# Side-chain swaps in a minibinder for a Lactobacillus rhodanese domain

The target is a rhodanese domain-containing protein from Lactobacillus.

Target sequence: MTAISIKDINRHLNGSSNCYIIDVRSPVEFATGHIPKSINFPLDELHNFKFPKHHSYLFICNNGKRAKAAYKHLKEMGYSYIFHVKENIFSWSGQLSYDF

Starting minibinder: MDDEELKEFHKNMEAVLKILKEEGLINSSDIKELRKVATQLYDARFDGEDFTPYFEELKRIFAEILEKYIKAINQ

Folding the sequences together gives this model.
Amino acid sequence: MTAISIKDINRHLNGSSNCYIIDVRSPVEFATGHIPKSINFPLDELHNFKFPKHHSYLFICNNGKRAKAAYKHLKEMGYSYIFHVKENIFSWSGQLSYDF
Amino acid sequence: MDDEELKEFHKNMEAVLKILKEEGLINSSDIKELRKVATQLYDARFDGEDFTPYFEELKRIFAEILEKYIKAINQ
């Protein structure tokens, strides 16, 4: 299942040591509140994505649209273990991290 | 209409915001307001909608944050 709900994020993270959250929002959006331990990789820069293909990546954004676009882009680049969150990142019930 | 203008503004804003963080001059209200408008802007941009109103609002919010910082330095 490639589209997942935000409620299931922790289960995916706890089930694999090589699953990473990729936040494809702009840097200012990320810096002003993001899921802890997520990595910011803005959608406009995804052509530079070079993380190992054997890991799992879970794409998130505000409303799921940018995340789904990121999923499709990386699928065309040959990534197989990729997922996207279909819900608003701010439905996340856990603590947020801030860079400011 | 101007992706180049947005990119340049964002780069400059990000650099200044890093400095303000190091000085302890950003409060939670400013953070929430920035996030809300930036989210509106980039969602509209992705959808191909006119993001100009959100870009103008983001510029206004950033100018207000800078004004507070300038006052704090001049004490």
């Amino acid at each position: 299942m490639t589209a997942i709900s935000i409620k299931d994020i922790n289960r995916h993270l706890n089930g694999s040591s090589n699953c990473y959250i990729i936040d494809v929002r702009s840097p200012v959006e990320f810096a002003t509140g993001h899921i802890p331990k997520s990595i910011n990789f803005p959608l406009d820069e995804l052509h530079n994505f070079k993380f190992p293909k054997h890991h799992s990546y879970l794409f998130i954004c505000n409303n799921g649209k940018r995340a789904k676009a990121a999923y499709k882009h990386l699928k065309e680049m040959g990534y197989s273990y990729i997922f996207h969150v279909k819900e608003n990142i701010f439905s996340w019930s856990g603590q947020l991290s801030y860079d400011f | 209409m101007d992706d180049e203008e947005l990119k340049e503004f964002h780069k400059n804003m990000e650099a200044v915001l890093k400095i303000l963080k190091e000085e302890g001059l950003i409060n939670s209200s400013d953070i929430k307001e920035l996030r809300k408008v930036a989210t509106q802007l980039y969602d509209a941009r992705f959808d191909g909608e006119d993001f100009t109103p959100y870009f103008e609002e983001l510029k206004r919010i950033f100018a207000e944050i800078l004004e507070k910082y300038i006052k704090a330095i001049n004490q």

Every structure here is computed, and every statement about binding is inferred from those structures rather than measured.

## Round 1

With I31V/Y42F/D43Y/R45Q in the starting binder, is binding to the target tightened or loosened?

Result: Greatly loosened, by prediction. The variant cannot be placed reliably on the target. In the starting binder's second helix, I31 touches target T32 and Y98, Y42 lies against target S26 and E29, D43 hydrogen-bonds to target N62 and pairs with R66, and R45 pairs with target D44. Removing both charges may be costly, though no swap is tested alone. The starting design remains the running best.

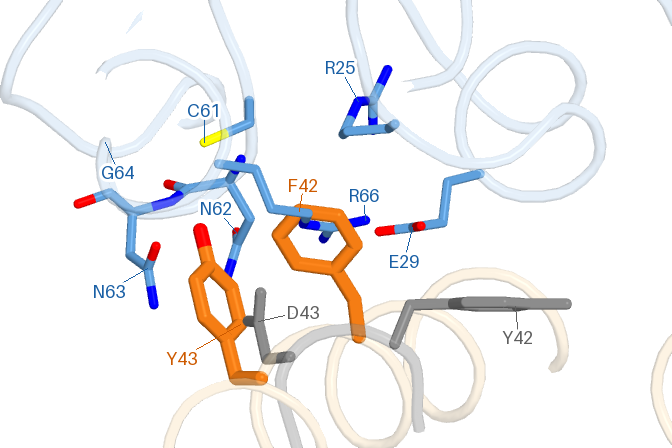
Y42F and D43Y, overlaid on the earlier pose near target E29, N62 and R66, with old side chains gray, new ones orange and target residues blue. Throughout, dashed lines are the polar contacts of just the one model drawn; a bond that most other predictions lack is treated as absent in the text.

## Round 2

Up, down, or flat: how does E14D/Y42F/D43E/F46L affect predicted binding?

Result: Far down, with no dependable binding position. Binder E14, in the first helix, only grazes target P27, whereas F46 rests among target L43, K65, R66 and A69. Leucine offers less surface there, and glutamate at 43 keeps the charge but shifts its reach. Either could matter, as could the lost hydroxyl of Y42. The swaps are dropped.

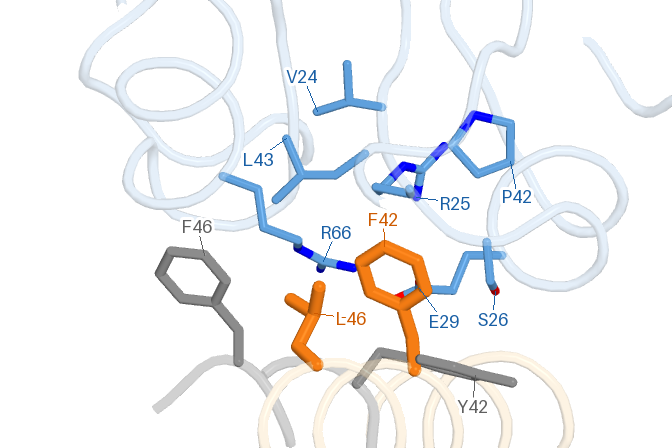
Y42F and F46L near target S26, E29, L43 and R66.

## Round 3

For K21L/R35M/D43Y/F46I, in which direction, if any, does predicted binding change?

Result: Steeply downward, and the model finds no convincing complex. Binder K21 normally hydrogen-bonds to the backbone of target D99, and R35 to that of target T32. Leucine and methionine side chains cannot form those bonds. With D43 and F46 also replaced, the cause cannot be singled out, and the running best stands.

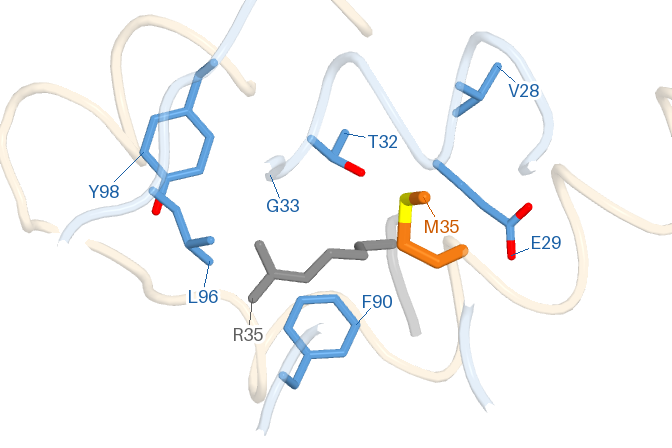
R35M near target T32, G33 and F90.

## Round 4

Does N12D tighten or loosen predicted binding?

Result: Seemingly neither. Position 12 in the binder's first helix makes no lasting contact as asparagine or aspartate, so the added negative charge presumably has no partner to attract or repel. N12 stays.

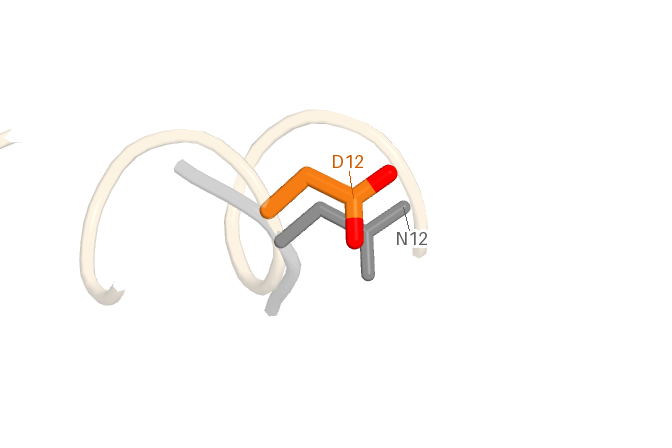
N12D, with no target residue close enough to draw.

## Round 5

Is predicted binding up, down, or flat with A38P?

Result: Down. Binder A38 just brushes target V28 and E29, and proline makes fuller contact with V28. Elsewhere, however, binder H10 leaves target P27 and K21 lets go of target D99. Proline lacks the backbone NH that a helix needs, so it may distort the second helix and shift the first. A38 stays.

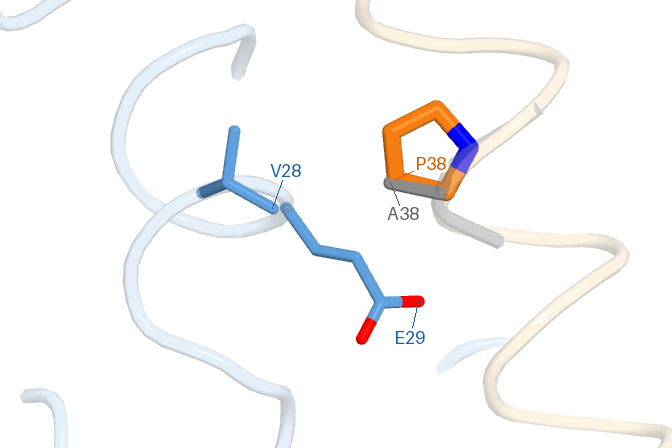
A38P beside target V28 and E29.

## Round 6

Which way, if any, does S28K/I31L/T39S/D47E move predicted binding?

Result: Upward: binding is expected to improve. Binder K28 reaches target Y98, where serine had no regular partner. The other swaps preserve their contacts: L31 with target T32 and Y98, S39 with target E29 and N62, and E47 in a salt bridge with target K65.

In the first helix, H10 gains target S26, and K21 trades target D99 for hydrogen bonds to the backbone of A31 and Y98. Lysine's long chain against the tyrosine ring may help, but the credit belongs to the set. All four swaps enter the running best.

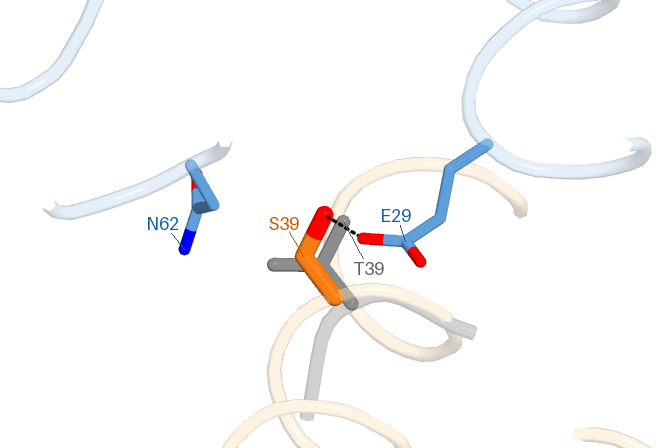
T39S beside target E29 and N62.

## Round 7

With M13L/L31S/Y42L/D43R, is the predicted hold on the target tighter or looser?

Result: Much looser, with no trustworthy placement. Binder M13 covers target V28, while L31 and Y42 supply bulk that serine and leucine would reduce. Arginine at 43 would put a positive charge where aspartate pairs with target R66. Repulsion is a plausible contributor, though it is not isolated. Nothing is carried forward.

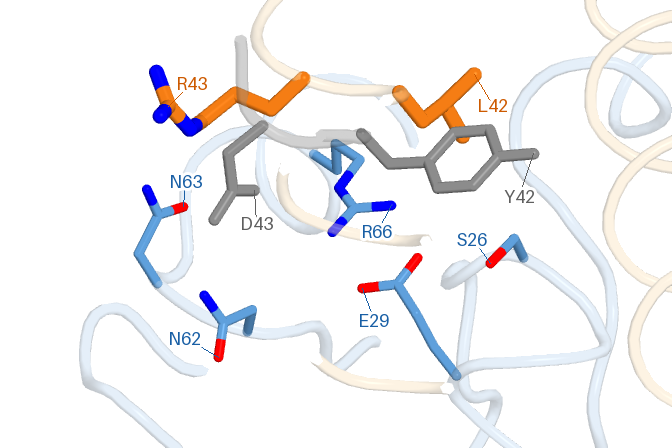
Y42L and D43R, overlaid on the earlier pose near target S26, E29, N62 and R66.

## Round 8

Up, down, or flat: what does F46A do to predicted binding?

Result: Down. Alanine still touches target R66 but no longer reaches L43, K65 or A69, and binder K21 loses its bond to the backbone of target A31. This single swap suggests that the ring matters, probably because it covers both nonpolar side chains and the hydrocarbon stems of lysine and arginine. F46 stays.

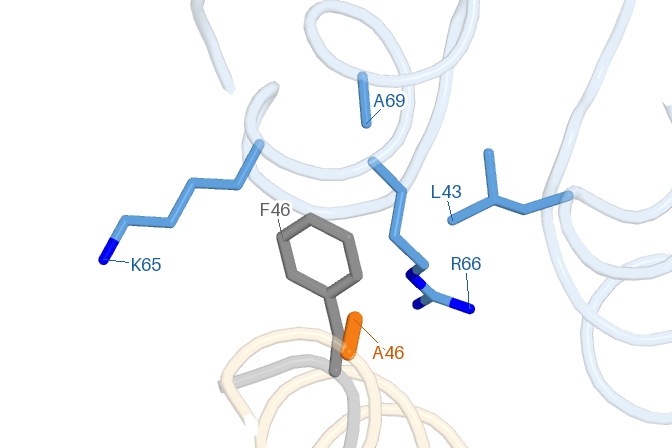
F46A among target L43, K65, R66 and A69.

## Round 9

For H10G/S39T/Y42E/F46H, what is the direction of any change in predicted binding?

Result: Sharply downward. Binder H10 lies along target S26, P27 and V28, but glycine only skims V28. T39 retains serine's contacts. E42 still meets target S26 and E29, now with its negative charge near E29 and D44. H46 hydrogen-bonds to target D44 and touches R66 but gives up L43, K65 and A69. That loss echoes F46A and likely contributes, although the other swaps may add to it. The set is discarded.

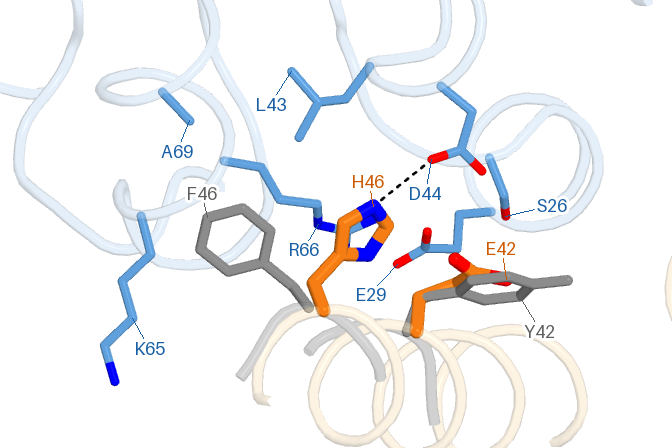
F46H and Y42E near target E29, L43, D44 and R66.

## Round 10

Is binding modelled as tighter or looser with K21R?

Result: Neither, by the look of it. Arginine in the binder's first helix keeps the contact and backbone hydrogen bond with target Y98 but drops A31 and F100. Those lysine contacts seem to count for little here. The swap is not adopted.

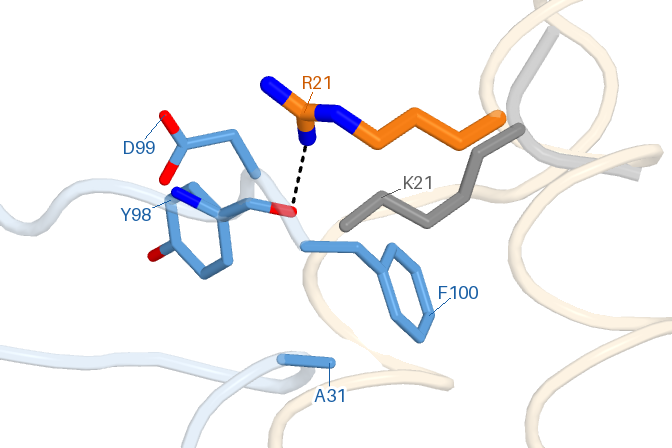
K21R near target A31, Y98 and F100.

## Round 11

Does L31F send predicted binding up, send it down, or leave it flat?

Result: Flat. Phenylalanine meets target T32 and Y98, just as leucine does. The site appears to have room for a larger nonpolar group without rewarding it. Binder L31 stays.

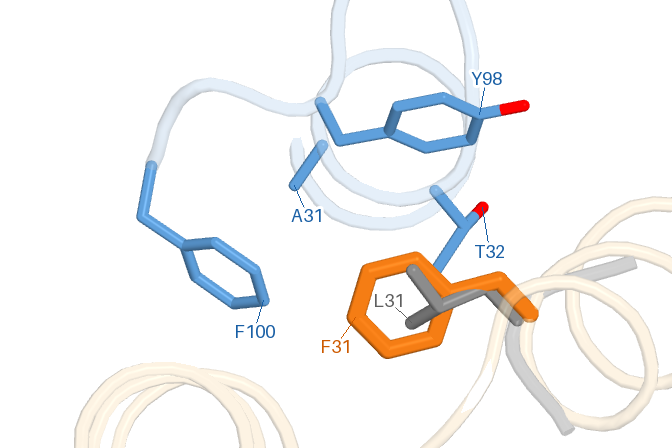
L31F beside target T32 and Y98.

## Round 12

In which direction, if any, does K21I shift predicted binding?

Result: Upward. Isoleucine gives up lysine's backbone hydrogen bonds and its contacts with target Y98 and F100, settling against target A31. Binder L17, a helical turn away, gains target V28. A compact nonpolar side chain may seat the first helix better on this hydrophobic patch, while avoiding the cost of drawing a charge out of water. K21I joins the running best.

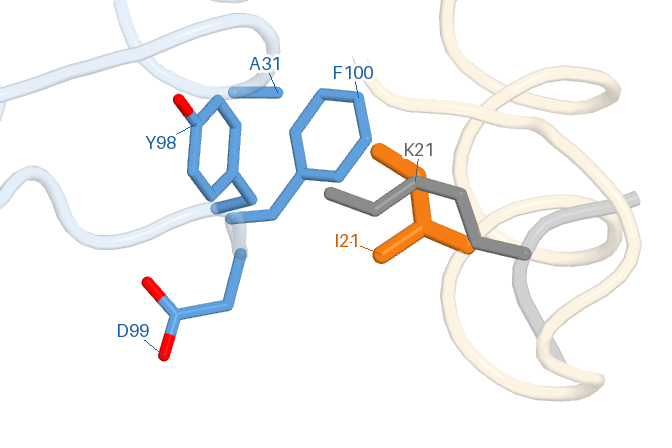
K21I near target A31, Y98 and F100.

## Round 13

With I21H/L31K/Y42E/D43E, does predicted binding tighten or loosen?

Result: It loosens. Binder H21 touches target Y98 and F100 in place of A31, while K31 and E42 keep their predecessors' neighbours. E43 still hydrogen-bonds to target N62 but loses the salt bridge to R66, so matching the charge may not be enough. Binder H10 also slips off target P27, and S39 off N62. The missing bridge and the loss of I21 are both plausible causes. The running best is unchanged.

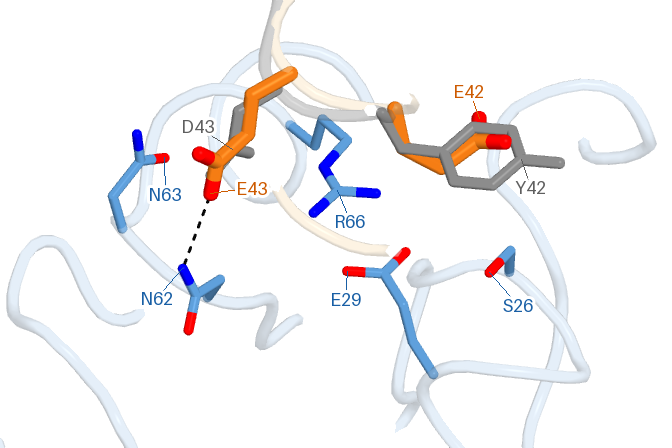
Y42E and D43E near target S26, E29, N62 and R66.

## Round 14

Up, down, or flat: where does S29A leave predicted binding?

Result: Flat. Alanine generally suits a helix better than serine, but neither engages the target from this spot in the binder's second helix. S29 stays.

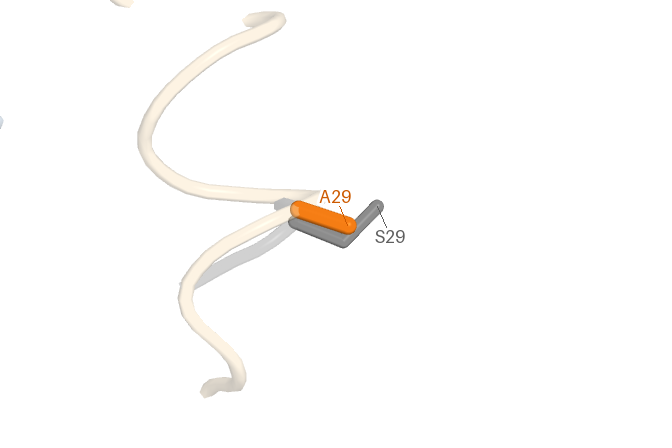
S29A, with no target residue near enough to show.

## Round 15

For L17A/A38D/D43S/F46L, which way does predicted binding go, if it moves?

Result: Far downward, and no credible arrangement emerges. Alanine would shrink the cover that binder L17 gives target V28 and F100, and D38 would bring an acid close to target E29. Serine at 43 has no charge to offer target R66, and leucine removes the ring at 46. Any of these could contribute, and none is kept.

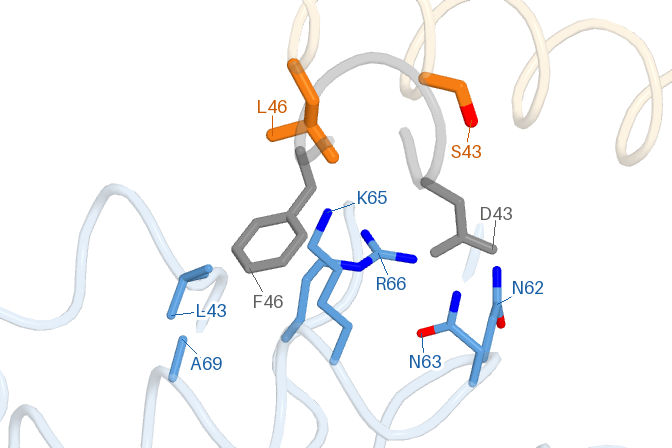
F46L and D43S near target L43, N62, K65 and R66.

## Round 16

Is binding expected to tighten or loosen with A44L?

Result: Seemingly neither. Although binder position 44 lies between the interface residues D43 and R45, neither alanine nor leucine holds a contact with the target. The helix presumably turns it away. A44 stays.

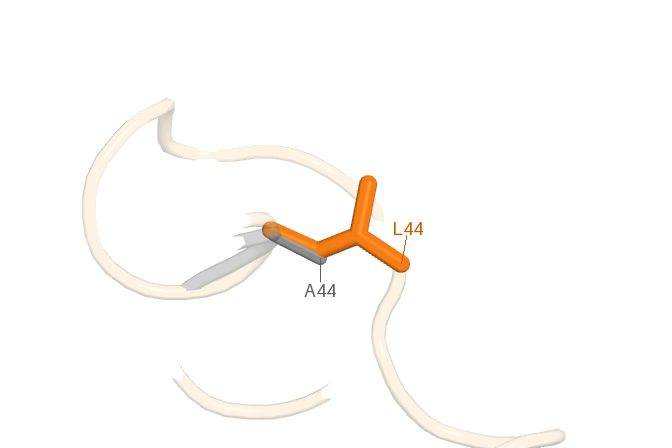
A44L, with no target residue within drawing range.

## Round 17

Is the predicted effect of E4R/H10S/S39T/Y42E up, down, or flat?

Result: Flat. Binder position 4 stays clear of the target, S10 retains only a glancing contact with target V28, and T39 and E42 keep the same partners as before. Binder E14 loses target F100, and L17 loses both V28 and F100. The contacts do not explain why these losses cost so little.

S39T/Y42E also appears in round 9, so that pair need not be harmful. This points toward F46H or H10G as the earlier problem, though the backgrounds differ. The running best is retained.

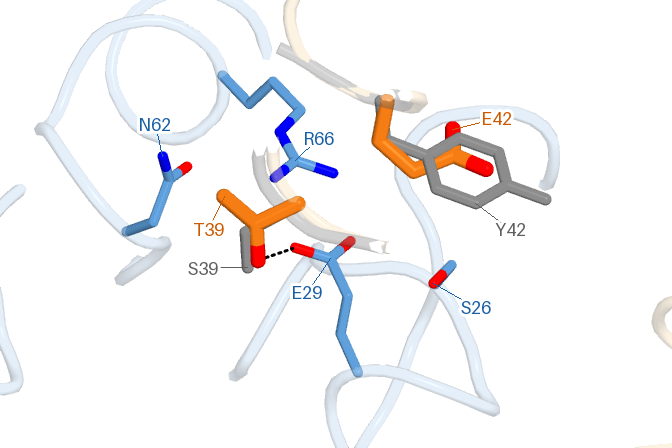
Y42E and S39T near target S26, E29, N62 and R66.

## Round 18

For L34M/R35M/R45N/E47K, what direction does any change in predicted binding take?

Result: Steeply downward, with no reliable docking position. Binder L34 and R35 both lean on target T32, and R35 bonds to its backbone despite sitting near the positive target R25. Methionine at 35 would relieve that repulsion but forfeit the bond. R45N removes the charge paired with target D44, and E47K turns the partner of target K65 into a like charge. Losing both salt bridges is a likely but unisolated cause. The swaps are dropped.

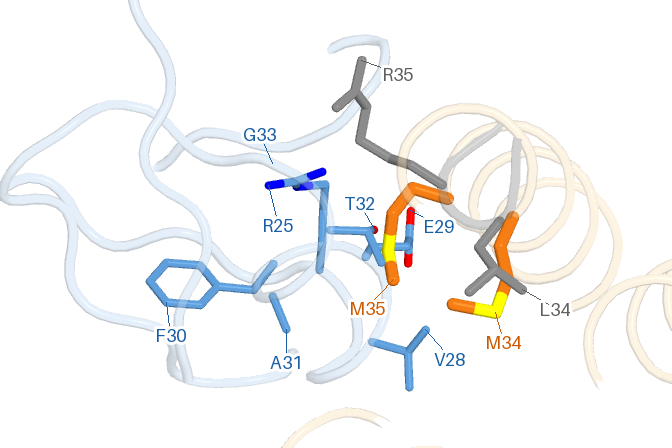
R35M and L34M, overlaid on the earlier pose near target R25, T32 and G33.

## The overall best and what this target wants

The best design comes from round 12 and carries K21I/S28K/I31L/T39S/D47E. It is predicted to bind better than the start, with a confidently modelled interface.

Final sequence: MDDEELKEFHKNMEAVLKILIEEGLINKSDLKELRKVASQLYDARFEGEDFTPYFEELKRIFAEILEKYIKAINQ

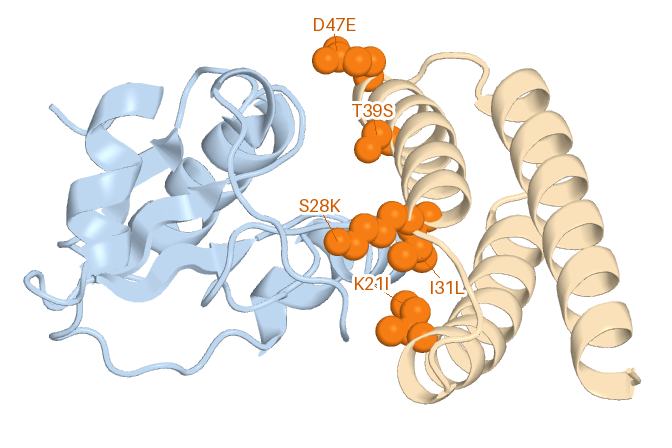
The final complex, with the target pale blue, the binder pale orange and side chains that differ from the start as orange spheres.

The predictions favor phenylalanine at binder position 46, spread over target L43, K65, R66 and A69. Around it they favor complementary charges: D43 for target R66 and N62, R45 for target D44, and an acid at 47 for target K65. Every variant that replaces F46, D43 or R45 fares worse, but only F46 is tested alone.

On the first helix, the predictions favor nonpolar cover for target V28, A31 and F100, supplied by binder M13, L17 and I21. Isoleucine at 21 is the only single swap predicted to improve binding.

Along the second helix, the favored design places K28 against target Y98, leucine at 31 against target T32 and Y98 (phenylalanine does about as well), R35 at the backbone of target T32, and a small hydroxyl side chain at 39 for target E29. Binder H10 and Y42 touch the target but appear replaceable in at least one combination.

The predictions argue against proline at 38, shrinking the side chain at 46, and, less directly, removing or reversing the paired charges. The swaps at 12, 29 and 44, away from the target, offer no predicted gain.